# Substitutions in a minibinder against an NAD-dependent epimerase/dehydratase domain-containing protein

The target is a bacterial NAD-dependent epimerase/dehydratase domain-containing protein.

Target sequence: MTKLRVAITGAAGNLGGLLAKKMKEQDVHLNLLIHNKGVDENLRDQANISIFSIDLANVDSLHNALKDVDVVIHFAGVLFKAHPEKFLPKTNTLYFNNLLEVAVQQKIRRVILISFPHVEGESTPQNPAQGSLDGKPESAHALTRLEEEKLLFQHAQTHNIEAVSLRVGMVYGKGILMIDAAQWFARYHLLGVWRKPTQIHLISKIDFVDTCISAIEKPNIKGIYHIGDEGIQSLQIFLDTITTYKGNAKPWRMPVWMILLAARCFEFYSWLTGSKSPLTVDFVKIGMVSYYGDTSRMRQELLPTLKYKTFENGLELF

Starting binder: MSLEEFLLFFLILASSFEYFYRAMFNYGPSKDDRKEIEKLAKFLAKIVKKNPGPFKKFQKFFFRED

Here is the predicted structure of the unmutated complex.
């Protein structure tokens, strides 16, 4: 009998790396799939970690990395492709389909897609996202993620694969890049946020990792899970609270037109120079969509007890 | 506030949003990416520190204070 072998794509990324760091302490073997970017330091422990440089466009590069793997957890995006100009939904969907085809060929028991609640469009605590595939999101990133979910479940219908989608809210805590960046800019009075309240669904980095481990290790996990805590708050209140908790300036309220104008300026500069725009109108649209998922399945099947029920309970993590 | 000061602070805020948003959607950050974001925040802070009066006017003009 061999240890559980888990493949983590996007392991050089923030959330994938966080999961890998915790899972190296478990009785498992980790295959870390990266696109030639360093995972550093404590993930270079050779005993139970194998690191593979792979290219999702090249199916042959995946076969060795996924050999004898029991579970794949996929941190979605273009993390395996070095060309940011290939953000098009078609490209990301194609690369995930390549992963799924190899997973089927290797008879991998479970594929877990890290998704987000925006795939169902706008949702609120009063009308929470229910885990539907029938959403009609407007942003290209949400549409692409929804297409990836549909591909995953289509393969599960025709093959013996446990398909899992984790629609993860906003992960918080020190070391989460978004949180650290917010504090860096707040320290210098540079952090802004749009004035219109946007409902968000949070989860602590501790509960996020524990949920992922549960989804990997527990038997008979399949389907769509909304992952979030019990807190109800706007992005604006969240940022106000965490910045002032650390003694930093709370974010300025900014008119949406300024943010959209900045996005247009970056898009134009990218068009002129042929470079990738780091801020687009599409990303602003995603940020302004309110979201809140029904976490009943998460509590019943993955993590019955949260360590941090709300971000206020989790302030020590900042 | 002059047009030049307005454009300067607008570009500072736009750059801050660029890197904050990059951090939010994390396209495969390495340790180098984290260092570049923090270095940018420090650099922009130096510019604002040299222009505190005009920056405060910019803040009041576009943002509500509580």
């Amino acid at each position: 009998m061999t240890k559980l072998r888990v493949a983590i794509t996007g392991a050089a990324g923030n959330l994938g790396g966080l999961l890998a760091k915790k899972m190296k302490e478990q009785d498992v073997h980790l295959n870390l799939l990266i696109h030639n970017k360093g995972v550093d330091e404590n993930l270079r422990d050779q005993a139970n970690i194998s690191i593979f440089s792979i290219d999702l466009a090249n199916v042959d590069s995946l076969h060795n990395a996924l050999k004898d793997v029991d579970v794949v957890i996929h941190f979605a995006g273009v993390l395996f492709k070095a060309h940011p100009e290939k953000f098009l939904p078609k490209t990301n969907t194609l690369y995930f389909n390549n992963l799924l085809e190899v997973a089927v060929q290797q008879k991998i028991r479970r594929v877990i897609l890290i998704s987000f609640p925006h795939v169902e469009g706008e949702s609120t605590p009063q009308n929470p996202a229910q885990g539907s595939l029938d959403g009609k999101p407007e942003s290209a990133h949400a549409l692409t993620r929804l297409e990836e979910e549909k591909l995953l479940f289509q393969h599960a219908q025709t093959h013996n694969i446990e398909a899992v989608s984790l629609r993860v809210g906003m992960v918080y805590g020190k070391g989460i890049l978004m949180i650290d960046a917010a504090q860096w800019f707040a320290r210098y009075h540079l952090l802004g946020v749009w004035r219109k309240p946007t409902q968000i669904h949070l989860i602590s980095k501790i509960d996020f990792v524990d949920t992922c481990i549960s989804a990997i290790e527990k038997p008979n996990i399949k389907g769509i899970y909304h992952i979030g805590d019990e807190g109800i708050q706007s992005l604006q209140i969240f940022l106000d609270t965490i910045t002032t908790y650390k003694g930093n300036a709370k974010p300025w309220r900014m008119p949406v037109w300024m943010i959209l104008l900045a996005a247009r300026c970056f898009e134009f500069y990218s068009w002129l120079t042929g470079s990738k725009s780091p801020l687009t109108v599409d990303f602003v649209k995603i940020g302004m969509v309110s979201y809140y998922g029904d976490t009943s399945r998460m509590r019943q099947e993955l993590l019955p007890t949260l360590k941090y029920k709300t971000f206020e309970n989790g302030l020590e993590l900042f | 506030m002059s047009l030049e000061e307005f454009l300067l602070f607008f570009l500072i805020l736009a750059s801050s949003f660029e890197y904050f948003y990059r951090a939010m959607f994390n396209y495969g950050p390495s340790k180098d990416d984290r260092k570049e974001i923090e270095k940018l925040a420090k650099f922009l802070a130096k510019i604002v520190k040299k222009n505190p009066g005009p920056f405060k006017k910019f803040q009041k003009f576009f943002f509500r204070e509580d």

All structures are computed, and every verdict on binding is a prediction drawn from a modeled interface rather than a measurement.

## 1. N26L and R34W

With N26L and R34W, predicted binding is far weaker than for the starting binder, the first reference. Loop residue N26 only grazes target L15. R34, in helix 2, forms a salt bridge with target D180, hydrogen-bonds to the G175 backbone and rests against L177 and W184. Tryptophan lacks its charge, a plausible cost, although the candidate has no reliable pose to confirm this.

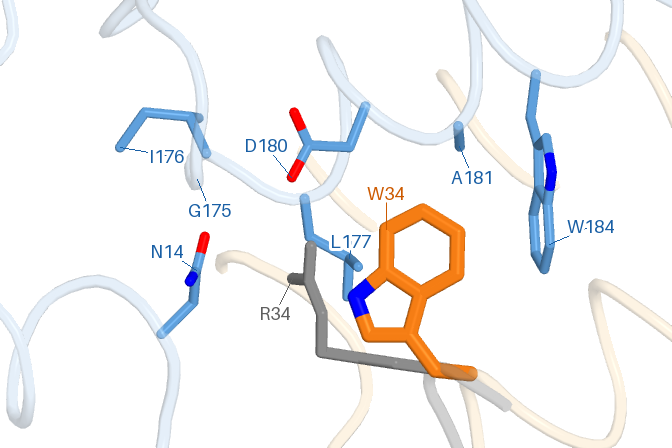
Binder R34W near target G175, D180 and W184, with the old side chain gray, the new one orange and target residues blue. Each close-up shows one of several predicted models, with close polar atoms joined by dashes; only those that persist from model to model count as bonds in the text.

## 2. N26F and F58I

A candidate carrying N26F and F58I is less likely to bind, by the model. F58, in helix 3, lies against target W252, and isoleucine may cover that ring less well. The placement is uncertain, so the bulkier residue 26 could equally be responsible.

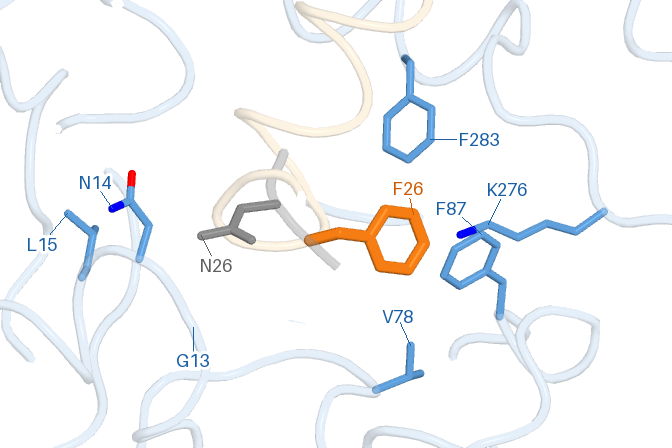
Binder N26F near target N14 and L15, with the candidate laid onto the reference pose.

## 3. E18F and A45Q

E18F and A45Q leave predicted binding essentially unchanged. In helix 1, F18 retains the glutamate's contact with target P278 and adds L279, while Q45 in helix 2 meets target Y188 as alanine does. Elsewhere, binder S16 gains a hydrogen bond to the target L190 backbone. These additions bring no net benefit, and the reference stands.

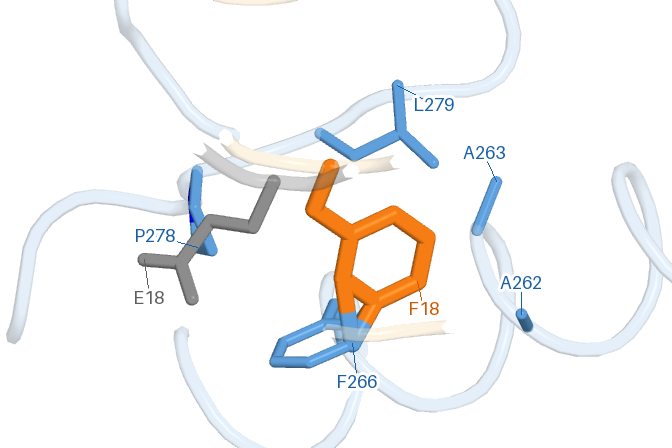
Binder E18F beside target F266, P278 and L279.

## 4. R34K and F58L

Predicted binding weakens with R34K and F58L. Lysine preserves the positive charge, but may not engage target D180 and G175 together as arginine's broad guanidinium group does. Leucine also removes a ring beside target W252. Lacking a dependable pose, the candidate cannot distinguish these explanations.

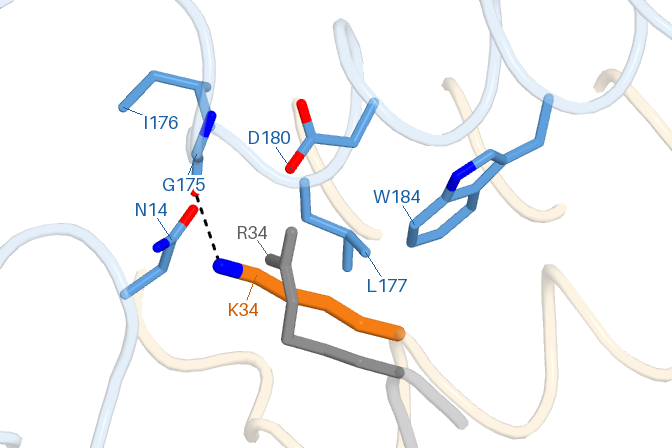
Binder R34K near target G175, D180 and W184.

## 5. R34I and E38L

R34I with E38L makes the binder much less likely to bind, by the model. Both original helix 2 residues lean on target W184. Hydrophobic replacements might suit that ring, but isoleucine cannot reproduce the arginine's salt bridge or side-chain hydrogen bond. The model finds no convincing arrangement.

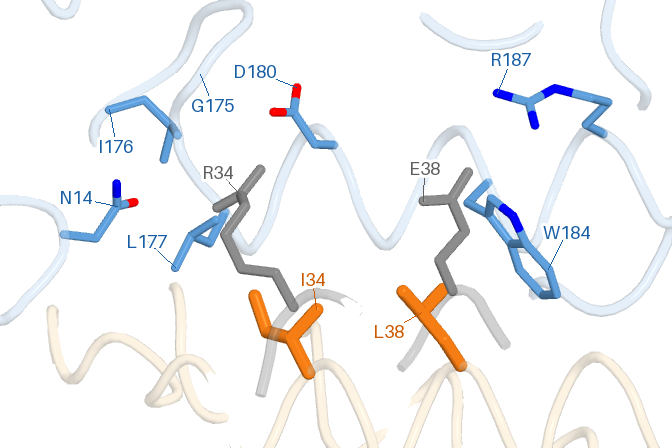
Binder R34I and E38L near target D180, W184 and R187.

## 6. M24L and A45M

The pairing of M24L and A45M gives weaker predicted binding. In the reference, M24 of helix 1 touches target M178, and A45 touches Y188. Branched leucine may fit less readily than flexible methionine, or the longer residue 45 may crowd the tyrosine; the pose is too doubtful to tell.

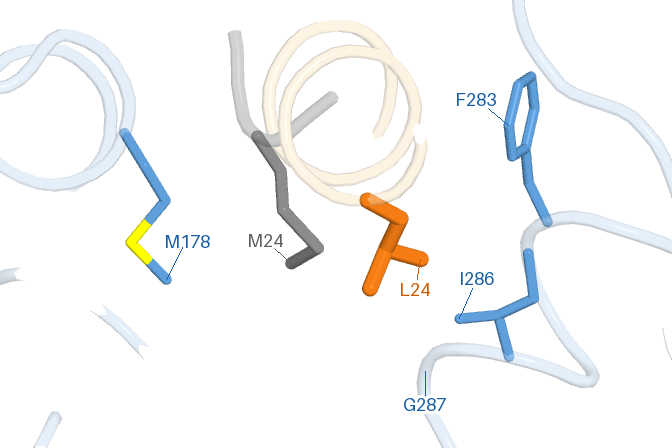
Binder M24L near target M178, F283 and I286, with the candidate laid onto the reference pose.

## 7. L13M and F55L

After L13M and F55L, the candidate is about as likely to bind as the reference, by the model, and is not retained. M13 in helix 1 preserves leucine's packing against target W252 and M254. L55 in helix 3 loses phenylalanine's contact with W252, while binder D33 gains a salt bridge with target K37. The lost contact may be dispensable, or offset by gains elsewhere.

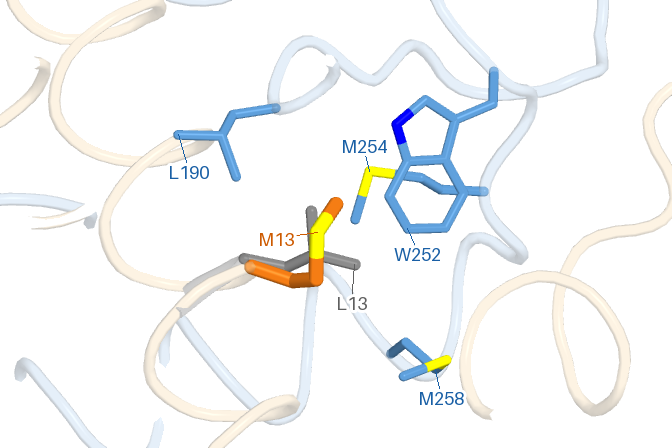
Binder L13M beside target W252 and M254.

## 8. F25S and A45P

F25S and A45P weaken predicted binding sharply, leaving no trustworthy pose. F25, at the end of helix 1, lies against target F283 and I286, a hydrophobic surface that small, polar serine would cover poorly. Proline lacks a backbone amide hydrogen and may also distort helix 2.

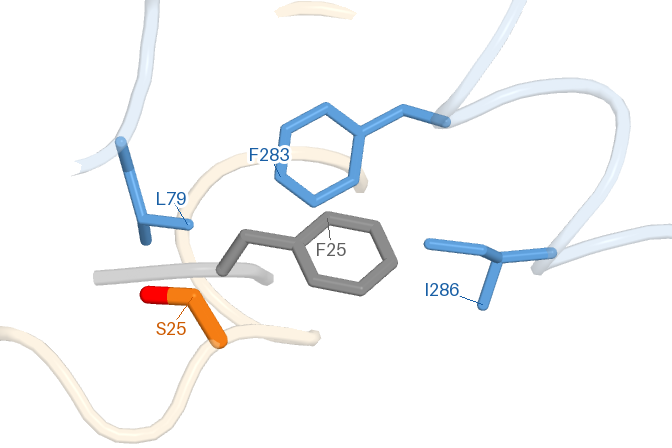
Binder F25S near target L79, F283 and I286.

## 9. Y21R and R34I

By the model, Y21R with R34I is less likely to bind. Y21 in helix 1 nestles against target L279, F283 and V284, nonpolar neighbors ill suited to a charge. The polar contacts of R34 are again forfeited. Either change could explain the decline, and the placement is unresolved.

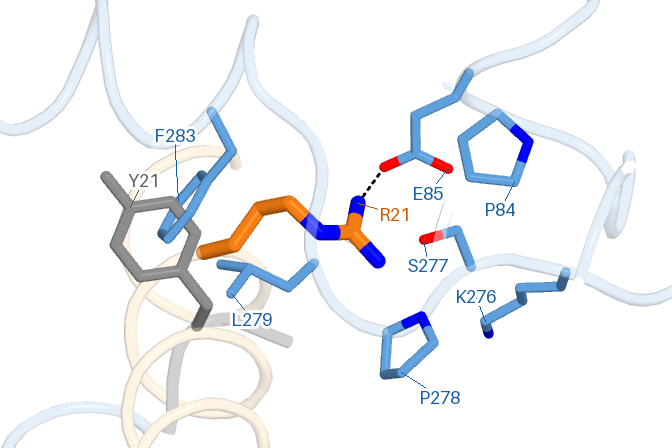
Binder Y21R near target P278, L279 and F283.

## 10. E18Q and A41G

Predicted binding is weaker for E18Q with A41G. Glutamine removes a charge beside target P278 while keeping a similar shape. Glycine deletes the methyl group that helix 2 sets against target W184, F185 and Y188, and may loosen the helix. No reliable pose emerges.

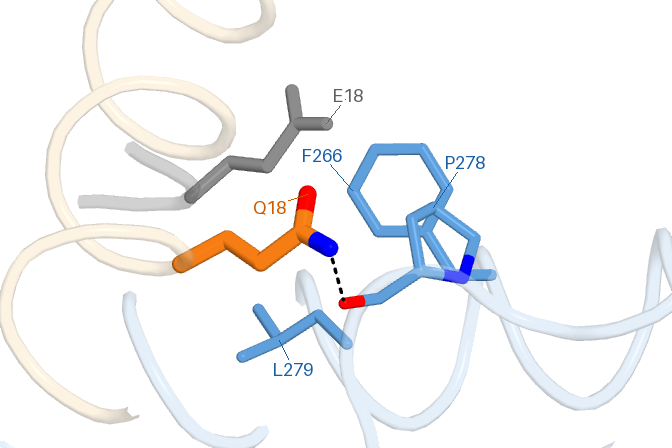
Binder E18Q near target F266, P278 and L279.

## 11. E18Q and A45G

Combining E18Q with A45G yields stronger predicted binding, and this candidate becomes the reference. Q18 touches target L279 as well as P278, whereas G45 only brushes Y188 and L190. Binder K49 now reaches target Y188, and Y21 hydrogen-bonds to the V284 backbone. Binder F17 exchanges target G192 for L279, and F62 loses M258.

A neutral residue 18 may suit its nonpolar surroundings, though F18 also reaches L279 without a net gain, and glycine may let helix 2 settle differently. Neither substitution is isolated, but the contrast with candidate 10 suggests that position 45 accommodates glycine better than position 41.

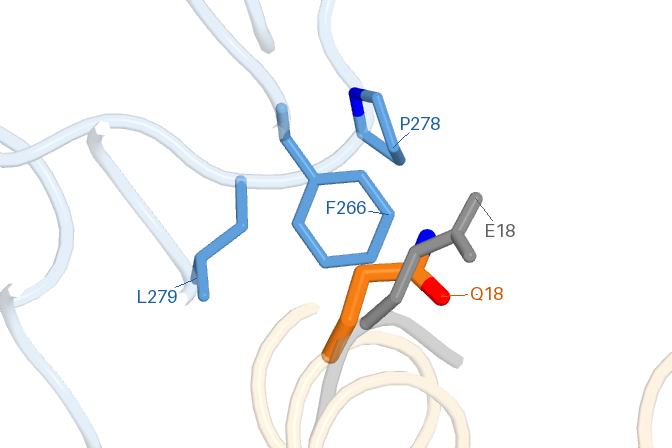
Binder E18Q beside target F266, P278 and L279.

## 12. S16Y and A41L

S16Y and A41L render the candidate far less likely to bind, by the model. In the reference, S16 of helix 1 meets target F185, and A41 meets W184 and F185. Enlarging both may overcrowd this aromatic patch, though the pose is uncertain. Together with candidate 10, this hints that alanine is a good size for position 41.

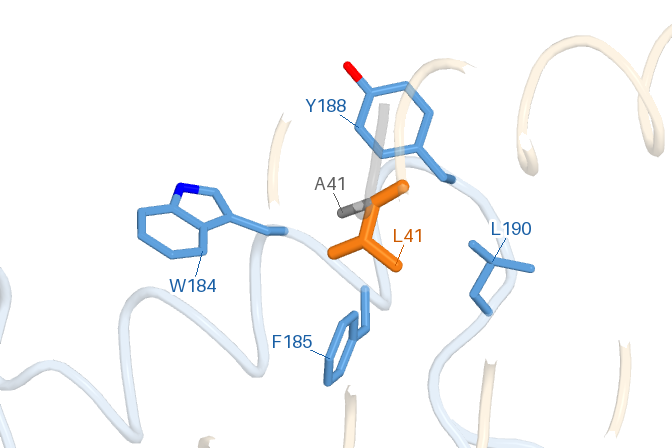
Binder A41L near target W184, F185 and Y188.

## 13. F25I and L44I

With F25I and L44I, predicted binding falls steeply. F25 covers target F283, I286 and G287 in the reference, while L44 in helix 2 scarcely reaches L190. Isoleucine keeps both sites hydrophobic but branches near the backbone, which helices favor less. As with F25S, losing the ring may matter, but no dependable pose shows this.

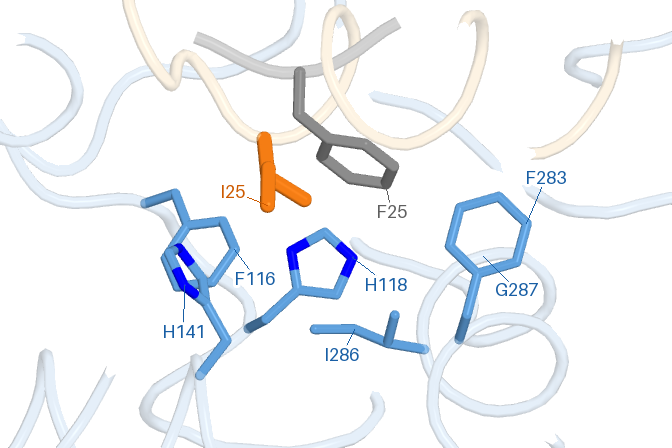
Binder F25I near target F283, I286 and G287.

## 14. D33E and F55Y

D33E and F55Y give much stronger predicted binding, and both are kept. In the reference, F55 only skims target H189 and L190; Y55 hydrogen-bonds to the H189 backbone, presumably through its added hydroxyl. E33 in helix 2 loses the aspartate's salt bridge with target K37 and makes no lasting contact.

The loop after helix 1 also engages: binder N26 meets target L177, while Y27 touches L15 and forms a backbone-to-backbone hydrogen bond with N14. These gains may contribute alongside Y55, but the effects of the two substitutions cannot be separated.

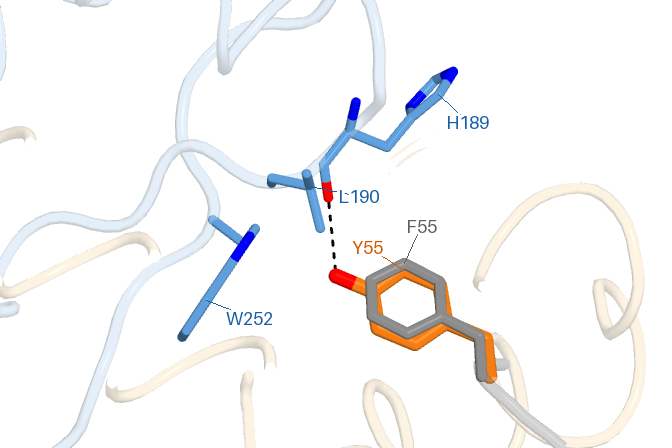
Binder F55Y beside target H189, L190 and W252.

## The resulting design and the target's preferences

Candidate 14 is the best overall, carrying E18Q, D33E, A45G and F55Y. Its interface is modeled with confidence, and its predicted binding is far stronger than that of the starting binder.

Final binder: MSLEEFLLFFLILASSFQYFYRAMFNYGPSKDERKEIEKLAKFLGKIVKKNPGPYKKFQKFFFRED

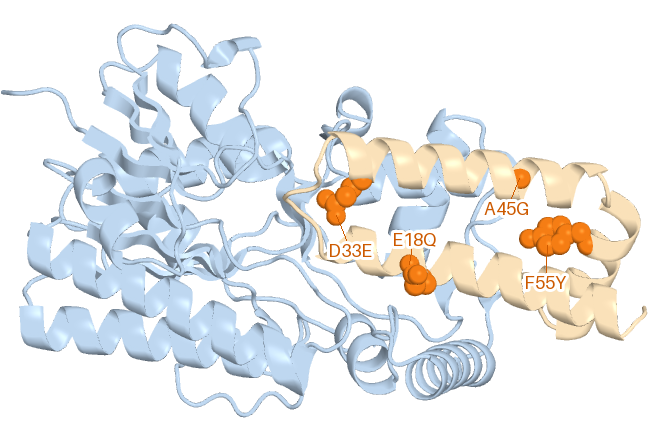
The whole final complex, with the target pale blue, the binder pale orange and side chains differing from the start as orange spheres.

The predictions favor a largely hydrophobic, aromatic face on helix 1. Binder F10 and F17 cover the target region around M254, M258 and I259; F20 sits against M178, A181 and F185; and Y21 and F25 flank F283. Binder F58, F62 and F63 extend this packing over target M258 and its neighbors. Along the target's W184, F185 and Y188, small residues at binder positions 16, 41 and 45 appear suitable, although 45 also tolerates glutamine.

The favored polar groups are arginine at binder position 34, for target D180 and G175, and tyrosine at 55, for the H189 backbone, with neutral glutamine at 18 beside target P278. Since every substitution is tested in a pair, these preferences remain inferences. The predictions argue against replacing R34, removing the rings at 21, 25 or 58, resizing A41, or placing proline in helix 2.